Reading the interface of a minibinder against FlbY

The target is FlbY, a flagellar basal-body protein from Alphaproteobacteria, or possibly one domain of it: MNLPKRINDLLNVINKLSKIIIMETEHLKKNKRPSEIKSLEKDKTSLSNYYEKEIKELSLLPRDSFTDSTSELEILKSTLNKFKKILDDHNRALFAAKTVTERMIKSISEEVARINNPPRGYNNYSMSFLTPKSNQKPVSIVLNEII

The starting binder has 68 residues: MSEQEKIQKELLKLEEKAEKIMGEAEKKGNGKPPISKETIIIILGAILLAYIYNSDMQKVIDEFMDLL

Computed backbone of the complex, before any changes:
Amino acid sequence: MNLPKRINDLLNVINKLSKIIIMETEHLKKNKRPSEIKSLEKDKTSLSNYYEKEIKELSLLPRDSFTDSTSELEILKSTLNKFKKILDDHNRALFAAKTVTERMIKSISEEVARINNPPRGYNNYSMSFLTPKSNQKPVSIVLNEII
Amino acid sequence: MSEQEKIQKELLKLEEKAEKIMGEAEKKGNGKPPISKETIIIILGAILLAYIYNSDMQKVIDEFMDLL
């Protein structure tokens, strides 16, 4: 295989991955729906597998294999440095999304804790068998207790 | 442990915690949570997968640059 062509094909893959990752980063910042990302996920998986395989195979080549590909290799190095910065920005957006999700889970946990702290007393003894099977609202149970 | 491995471990723990909390909220039935358990798990799974891809892609860059 022609090594300059092989490097240029990899550059095309990195550019496509960069576009997808930039779009995912913008989506994360705007909290768009997961369904809009799913179609990109297949393309991302295929491109990332090719990228990782090709980089690893190029890494195994003897260094003197690149003597006729010096300019392509310099472009690849520059492109990889830019790609690393794009991945760093993506990681920052993912951290923000994790933080938002943690806050939502914490808020729900606090609401569940309020529900799980029922009033104490003999009402629970007298009313335990009257609890509706269908998980009806506690308000209807309380109304039944008022004379 | 690397920063990336720590974040991935934290996401796995958060997913387990979310499963328990969201399951309890859905069982009570007194009010629907503002977001479903399935949606939360999908979001966390997507975040975790994206961290793994980013980590793997960055590792091969670092290894390649070290050889050159």

The site is largely helical. The binder's first helix lies along the target from Lys98 to Asn116. Its second helix runs past target Thr101 and Leu94 to a hydrophobic surface that includes Tyr51, Ile55, Leu80 and Leu87. All structures here are computed, and each edit's effect is inferred from a prediction, not measured. Every mutant is compared with the reference, the best design so far.

What are A18G and D56N likely to do to binding? Likely nothing. In the first helix, binder Ala18 rests on target Ile105, which glycine hardly reaches. In the second, Asn56 removes a negative charge from beside target Glu52. A small loss may offset a small relief, or neither may matter. The starting design remains the reference.

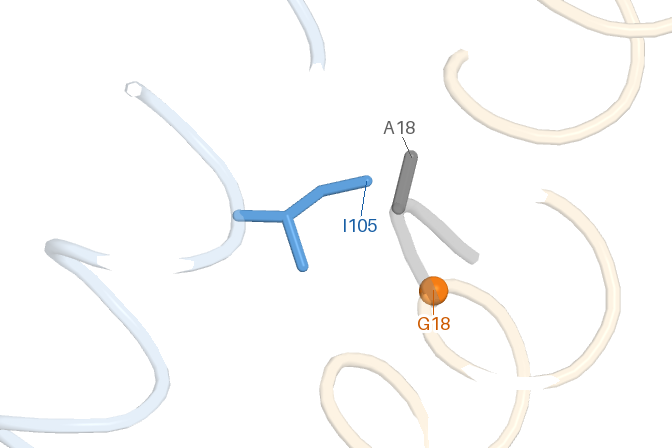
A18G beside target Ile105, with the old side chain gray, the new one orange and target residues blue. Throughout, dashed lines are the polar contacts of just the one model drawn; the text goes by what most predictions agree on, which may be fewer bonds.

Do K27P and I40V push predicted affinity up or down? Down. Binder position 27 makes no stable contact either way, though proline may disturb the first helix. In the second, Ile40 lies against target Ile105, and the shorter valine loses that contact. The hydrogen bond from binder Lys28 to target Asn116 also goes. Either edit could be responsible, and neither is kept.

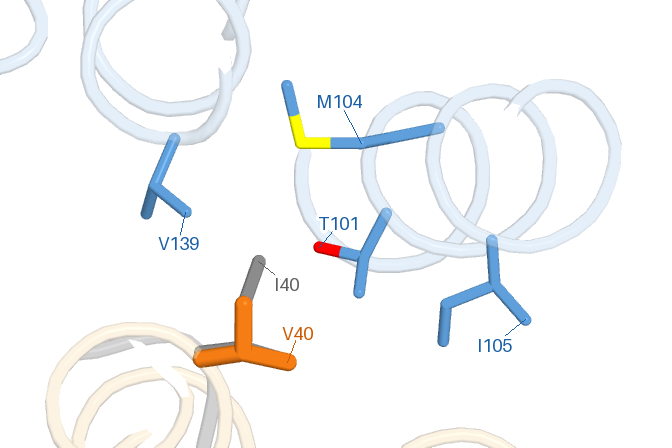
I40V with target Thr101, Met104 and Ile105.

Could you tell me whether the mutant with K28M and L44R loses or gains affinity? It is predicted to lose a great deal. In the first helix, Met28 gives up the bond to target Asn116 for contact with Ile115 and Leu143. In the second, Leu44 sits on target Thr101, whereas arginine finds no lasting partner. Binder Glu10 and Leu11 also let go of target Lys98. A long, charged side chain may fit poorly where leucine was packed. Both edits are dropped.

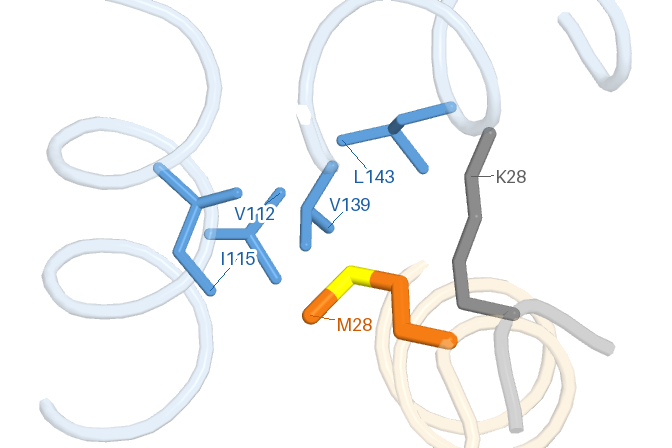
K28M, with the old binder laid onto the new pose, near target Val112, Ile115 and Leu143.

How are Y51L and L68Y likely to affect binding? Hardly at all. In the second helix, Leu51 loses the tyrosine's hydrogen bond to the backbone of target Phe95 but nestles against Leu94 and Phe95. At the binder's tail, Tyr68 trades packing on target Leu73 and Lys77 for Ser59, Arg63 and Phe66, adding backbone hydrogen bonds. New contacts need not mean a better prediction, and the reference stands.

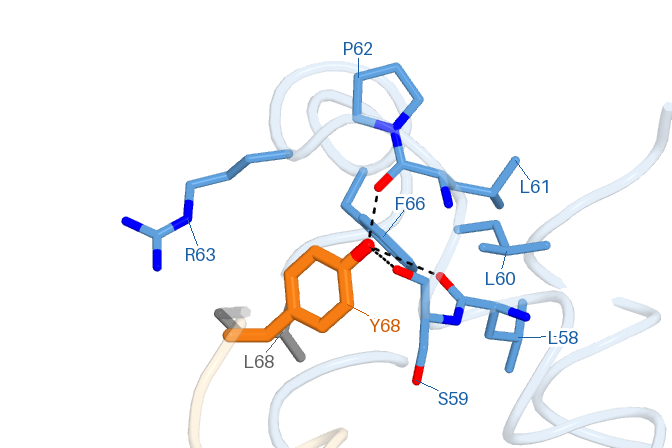
L68Y with target Leu58, Ser59, Leu61, Arg63 and Phe66.

I'd welcome your opinion: do Q58K and L68P move predicted affinity up or down? Neither direction, it seems. In the second helix, Lys58 turns a hydrogen bond with target Asp88 into a salt bridge. Pro68 gives up the tail's packing on target Leu73 and Lys77, and its backbone bonds to Arg63. One polar link may be about as good as the other, and neither edit stays.

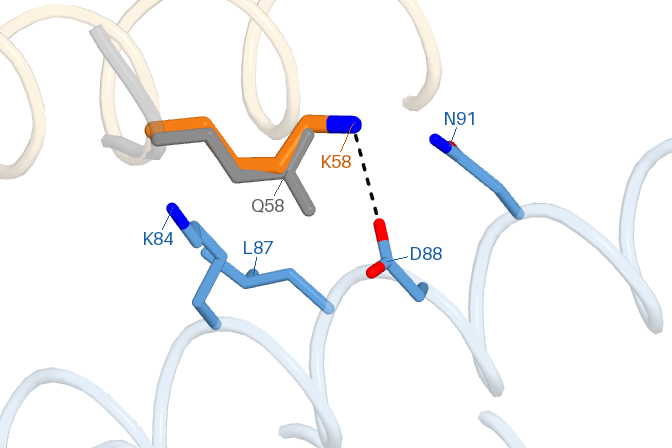
Q58K with target Lys84, Leu87 and Asp88.

Does the mutant with Y51F and L67N lose or gain affinity? It is predicted to gain. Binder Phe51 lacks the hydroxyl that bonded to the target backbone, but its ring lies against Asn91, Leu94 and Phe95. Near the end of the second helix, Asn67 replaces packing on target Ser59 with a hydrogen bond to its backbone. The Leu94 and Phe95 patch plausibly suits a nonpolar ring, though this pair cannot separate the edits. Both enter the new reference.

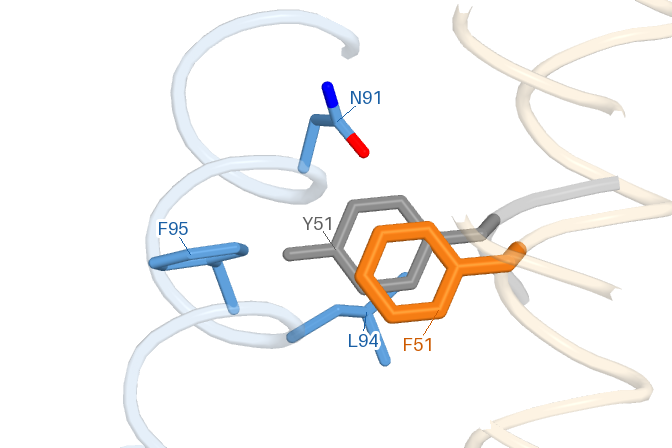
Y51F with target Asn91, Leu94 and Phe95.

What are E24L and E63K likely to do to binding? Likely diminish it. In the first helix, Glu24 leans on target Val112, which leucine only grazes, and binder Ile21 loses touch with target Ile105. In the second, Glu63 just brushes target Ser59, and lysine makes no stable contact. A more hydrophobic side chain does not necessarily pack better, although the charge reversal could also be the cause. We keep neither.

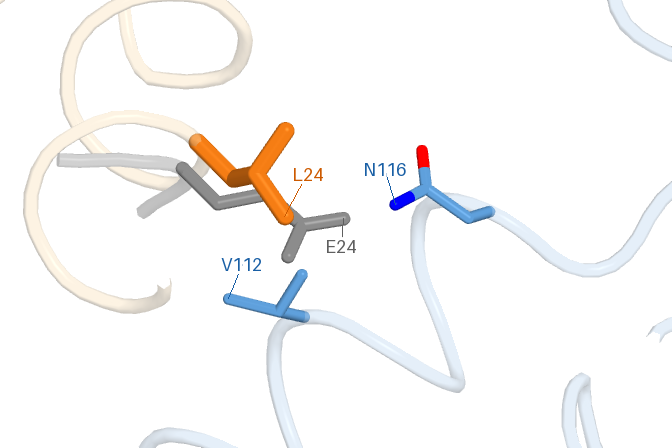
E24L with target Val112 and Asn116.

Would you expect N30H and M65H to send predicted affinity up or down? Neither, apparently. Binder position 30, in the loop, has no regular partner before or after. In the second helix, Met65 lies across target Lys77 and Leu80, while histidine instead hydrogen-bonds to Asn81. This may be an even exchange of packing for a polar contact, and the reference is unchanged.

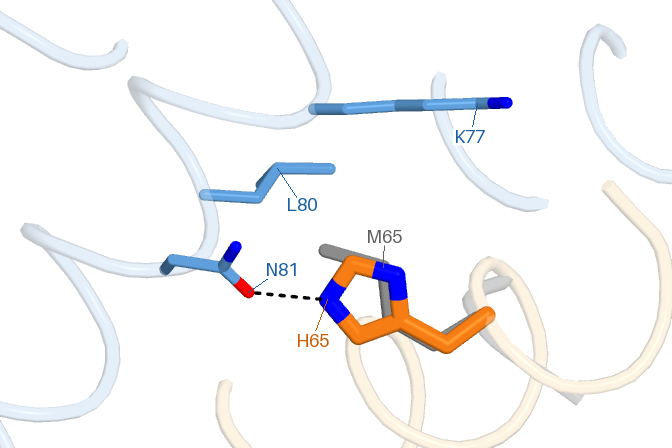
M65H with target Lys77, Leu80 and Asn81.

Is affinity lost or gained with E10K and I40L? The prediction shows neither gain nor loss. In the first helix, Lys10 loses the salt bridge to target Lys98 and meets Ile147 instead. Binder Leu40 extends its contact from target Ile105 to Thr101 and Met104. The whole pose shifts, drawing binder Leu14 off target Glu102 and Ile105, so individual effects are hard to read. Neither edit is retained.

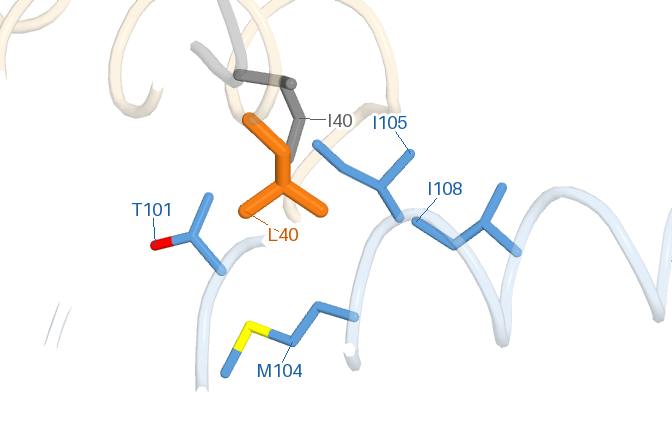
I40L with target Thr101, Met104, Ile105 and Ile108.

What would N30D and N67L do to binding? Likely nothing. Asp30 in the binder's loop still has no stable target contact. Leu67 restores the original packing on target Ser59 in place of the hydrogen bond. Since this reversal has no apparent cost, Phe51 looks the likelier source of the earlier gain. The reference keeps both asparagines.

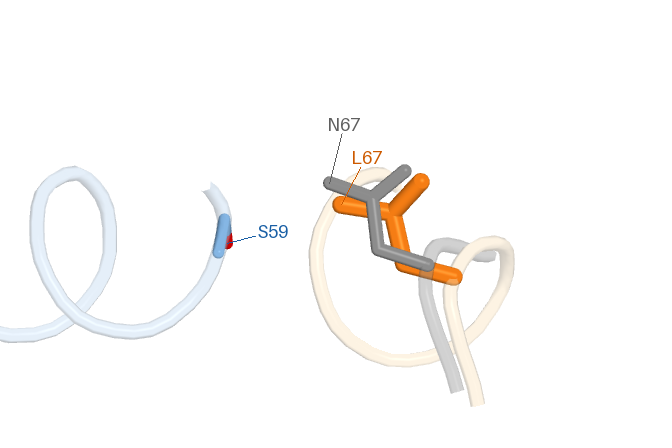
N67L beside target Ser59.

In your view, do L14Y and L44I push predicted affinity up or down? Down. In the first helix, Tyr14 touches target Glu102 and Ile105 just as leucine does, and in the second, Ile44 still meets Thr101. These contacts do not explain the decline. Binder Ile21 does lose target Ile105, so added bulk or altered branching may upset a close fit. Both leucines stay.

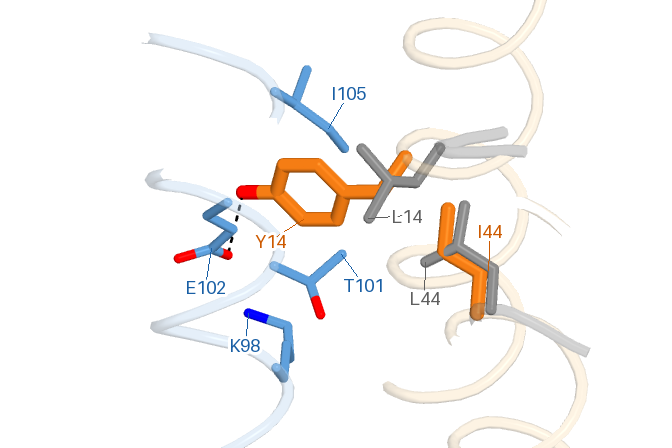
L14Y and L44I with target Lys98, Thr101, Glu102 and Ile105.

Can you say whether the mutant with K28M and Y53V loses or gains affinity? Neither, by the prediction. Binder Met28 again gives up target Asn116, now lying on Val112 and Ile115. In the second helix, Tyr53 rests on target Lys44, which the smaller valine scarcely reaches. K28M is tolerated here, which points to L44R as the likelier cause of the earlier large drop. Nothing is carried forward.

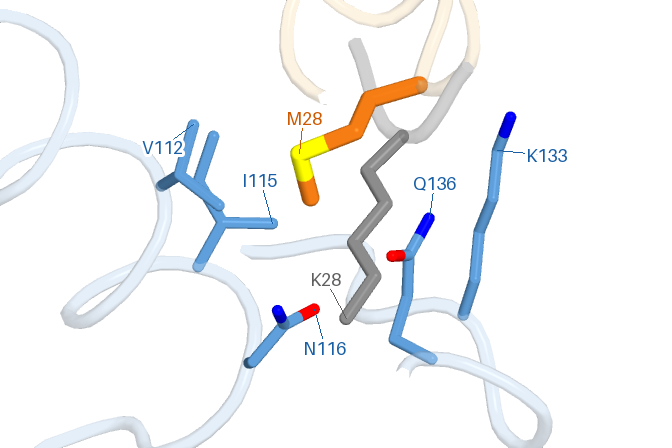
K28M, with the old binder laid onto the new pose, near target Val112, Ile115 and Asn116.

What are Y53D and N67Q likely to do to binding? Likely very little. Binder Asp53 loses the ring's contact with target Lys44 and brings a negative charge near Glu41. Binder Gln67 lies against target Ser59 without the backbone hydrogen bond. Both changes look unfavorable on paper, so these positions seem forgiving. The reference holds.

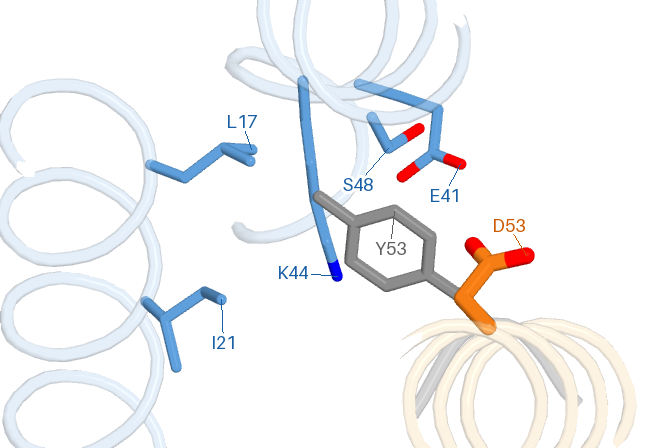
Y53D with target Glu41, Lys44 and Ser48.

Which way do I21V and M57Y push predicted affinity? Up. In the first helix, Val21 keeps the isoleucine's contacts with target Ile105, Ile108 and Ser109. In the second, Met57 sits among target Ser48, Tyr51, Phe83 and Leu87. Tyrosine keeps these, reaches Leu17 and hydrogen-bonds to Ser48. Its ring may fill the hydrophobic pocket better while its hydroxyl finds a partner, though the edits are not tested apart. Both join the reference.

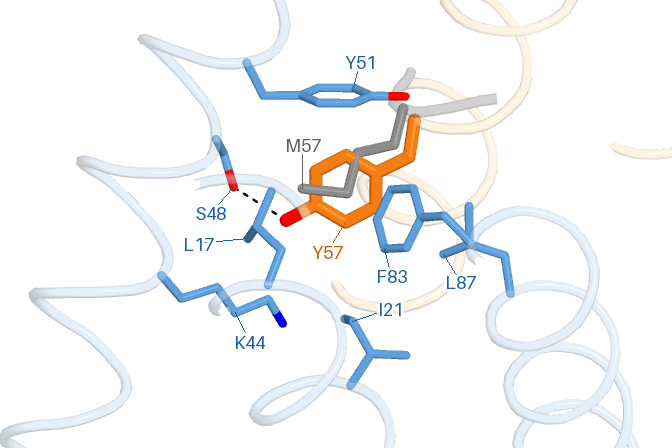
M57Y with target Leu17, Ser48, Tyr51, Phe83 and Leu87.

Please tell me whether the mutant with P33L and I42K loses or gains affinity. It gains, according to the prediction. Neither binder position 33, in the loop, nor 42, in the second helix, holds a stable target contact before or after. Binder Leu49 newly meets target Glu41, but the contacts offer little explanation. The effect may come through the binder's own shape. This mutant becomes the reference.

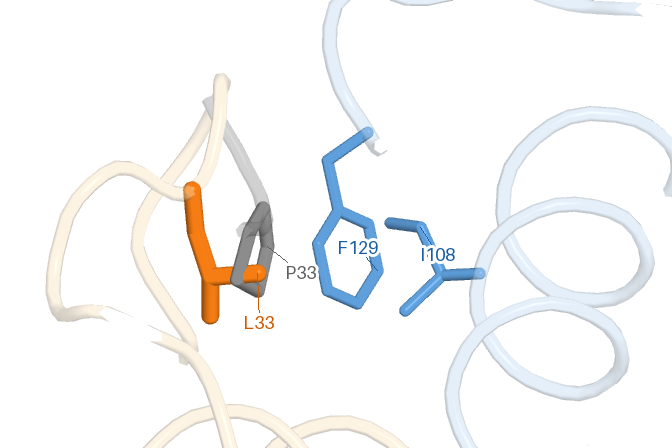
P33L with target Ile108 and Phe129.

What are I61L and L68F likely to do to binding? Likely nothing. In the second helix, Leu61 keeps the contacts with target Leu80 and Lys84 and adds Phe83. At the tail, Phe68 lies against target Arg63, Phe66 and Leu73. The old and new hydrophobic side chains appear to serve about equally, so neither edit is kept.

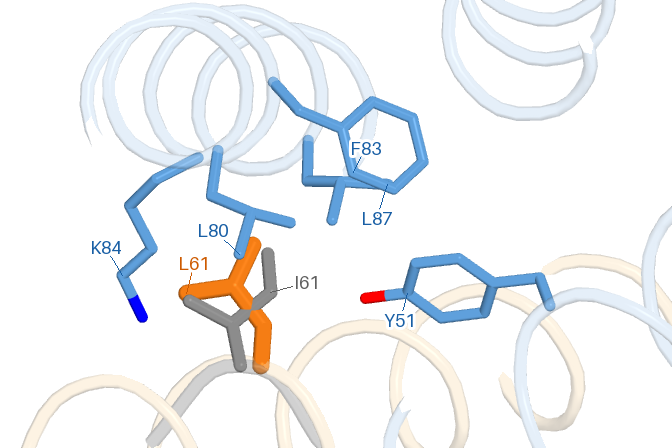
I61L with target Leu80, Phe83 and Lys84.

The best design therefore carries I21V, P33L, I42K, Y51F, M57Y and L67N. It is predicted to bind far better than the start, with a confidently modelled interface: MSEQEKIQKELLKLEEKAEKVMGEAEKKGNGKLPISKETIIKILGAILLAFIYNSDYQKVIDEFMDNL

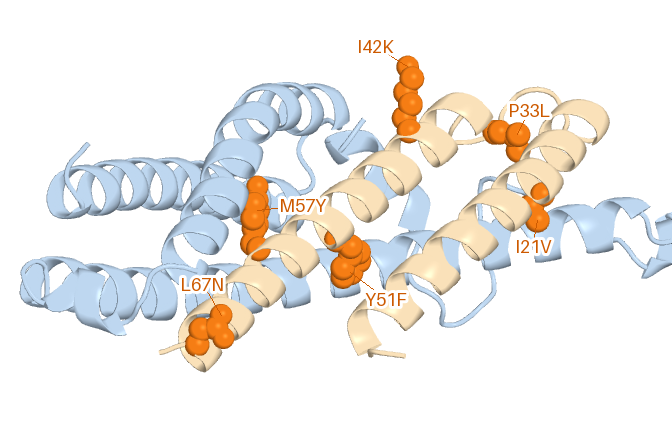
The whole final complex, with the target pale blue, the binder pale orange and side chains that differ from the start as orange spheres.

What does this target want? The predictions favor hydrophobic packing along both binder helices. Leu14, Val21 and Ile40 gather around target Ile105, and Leu44 covers Thr101. Phe51 offers a nonpolar ring to target Leu94 and Phe95, while Tyr57 brings a ring to the pocket at target Tyr51, Phe83 and Leu87 and a hydroxyl to Ser48. Binder Phe64, never varied, spans target Ile55, Leu76 and Leu80. Polar links accompany this packing: binder Glu10 to target Lys98, Glu24 to Asn116, Gln58 to Asp88 and Asp62 to Lys84.

Binder positions 30, 53, 67 and 68 accept varied side chains with no predicted gain. The predictions argue most strongly against arginine at binder position 44. They also counsel caution with the pairs K27P and I40V, E24L and E63K, and L14Y and L44I, each of which loosens a contact with target Ile105, although no single edit in them can be blamed.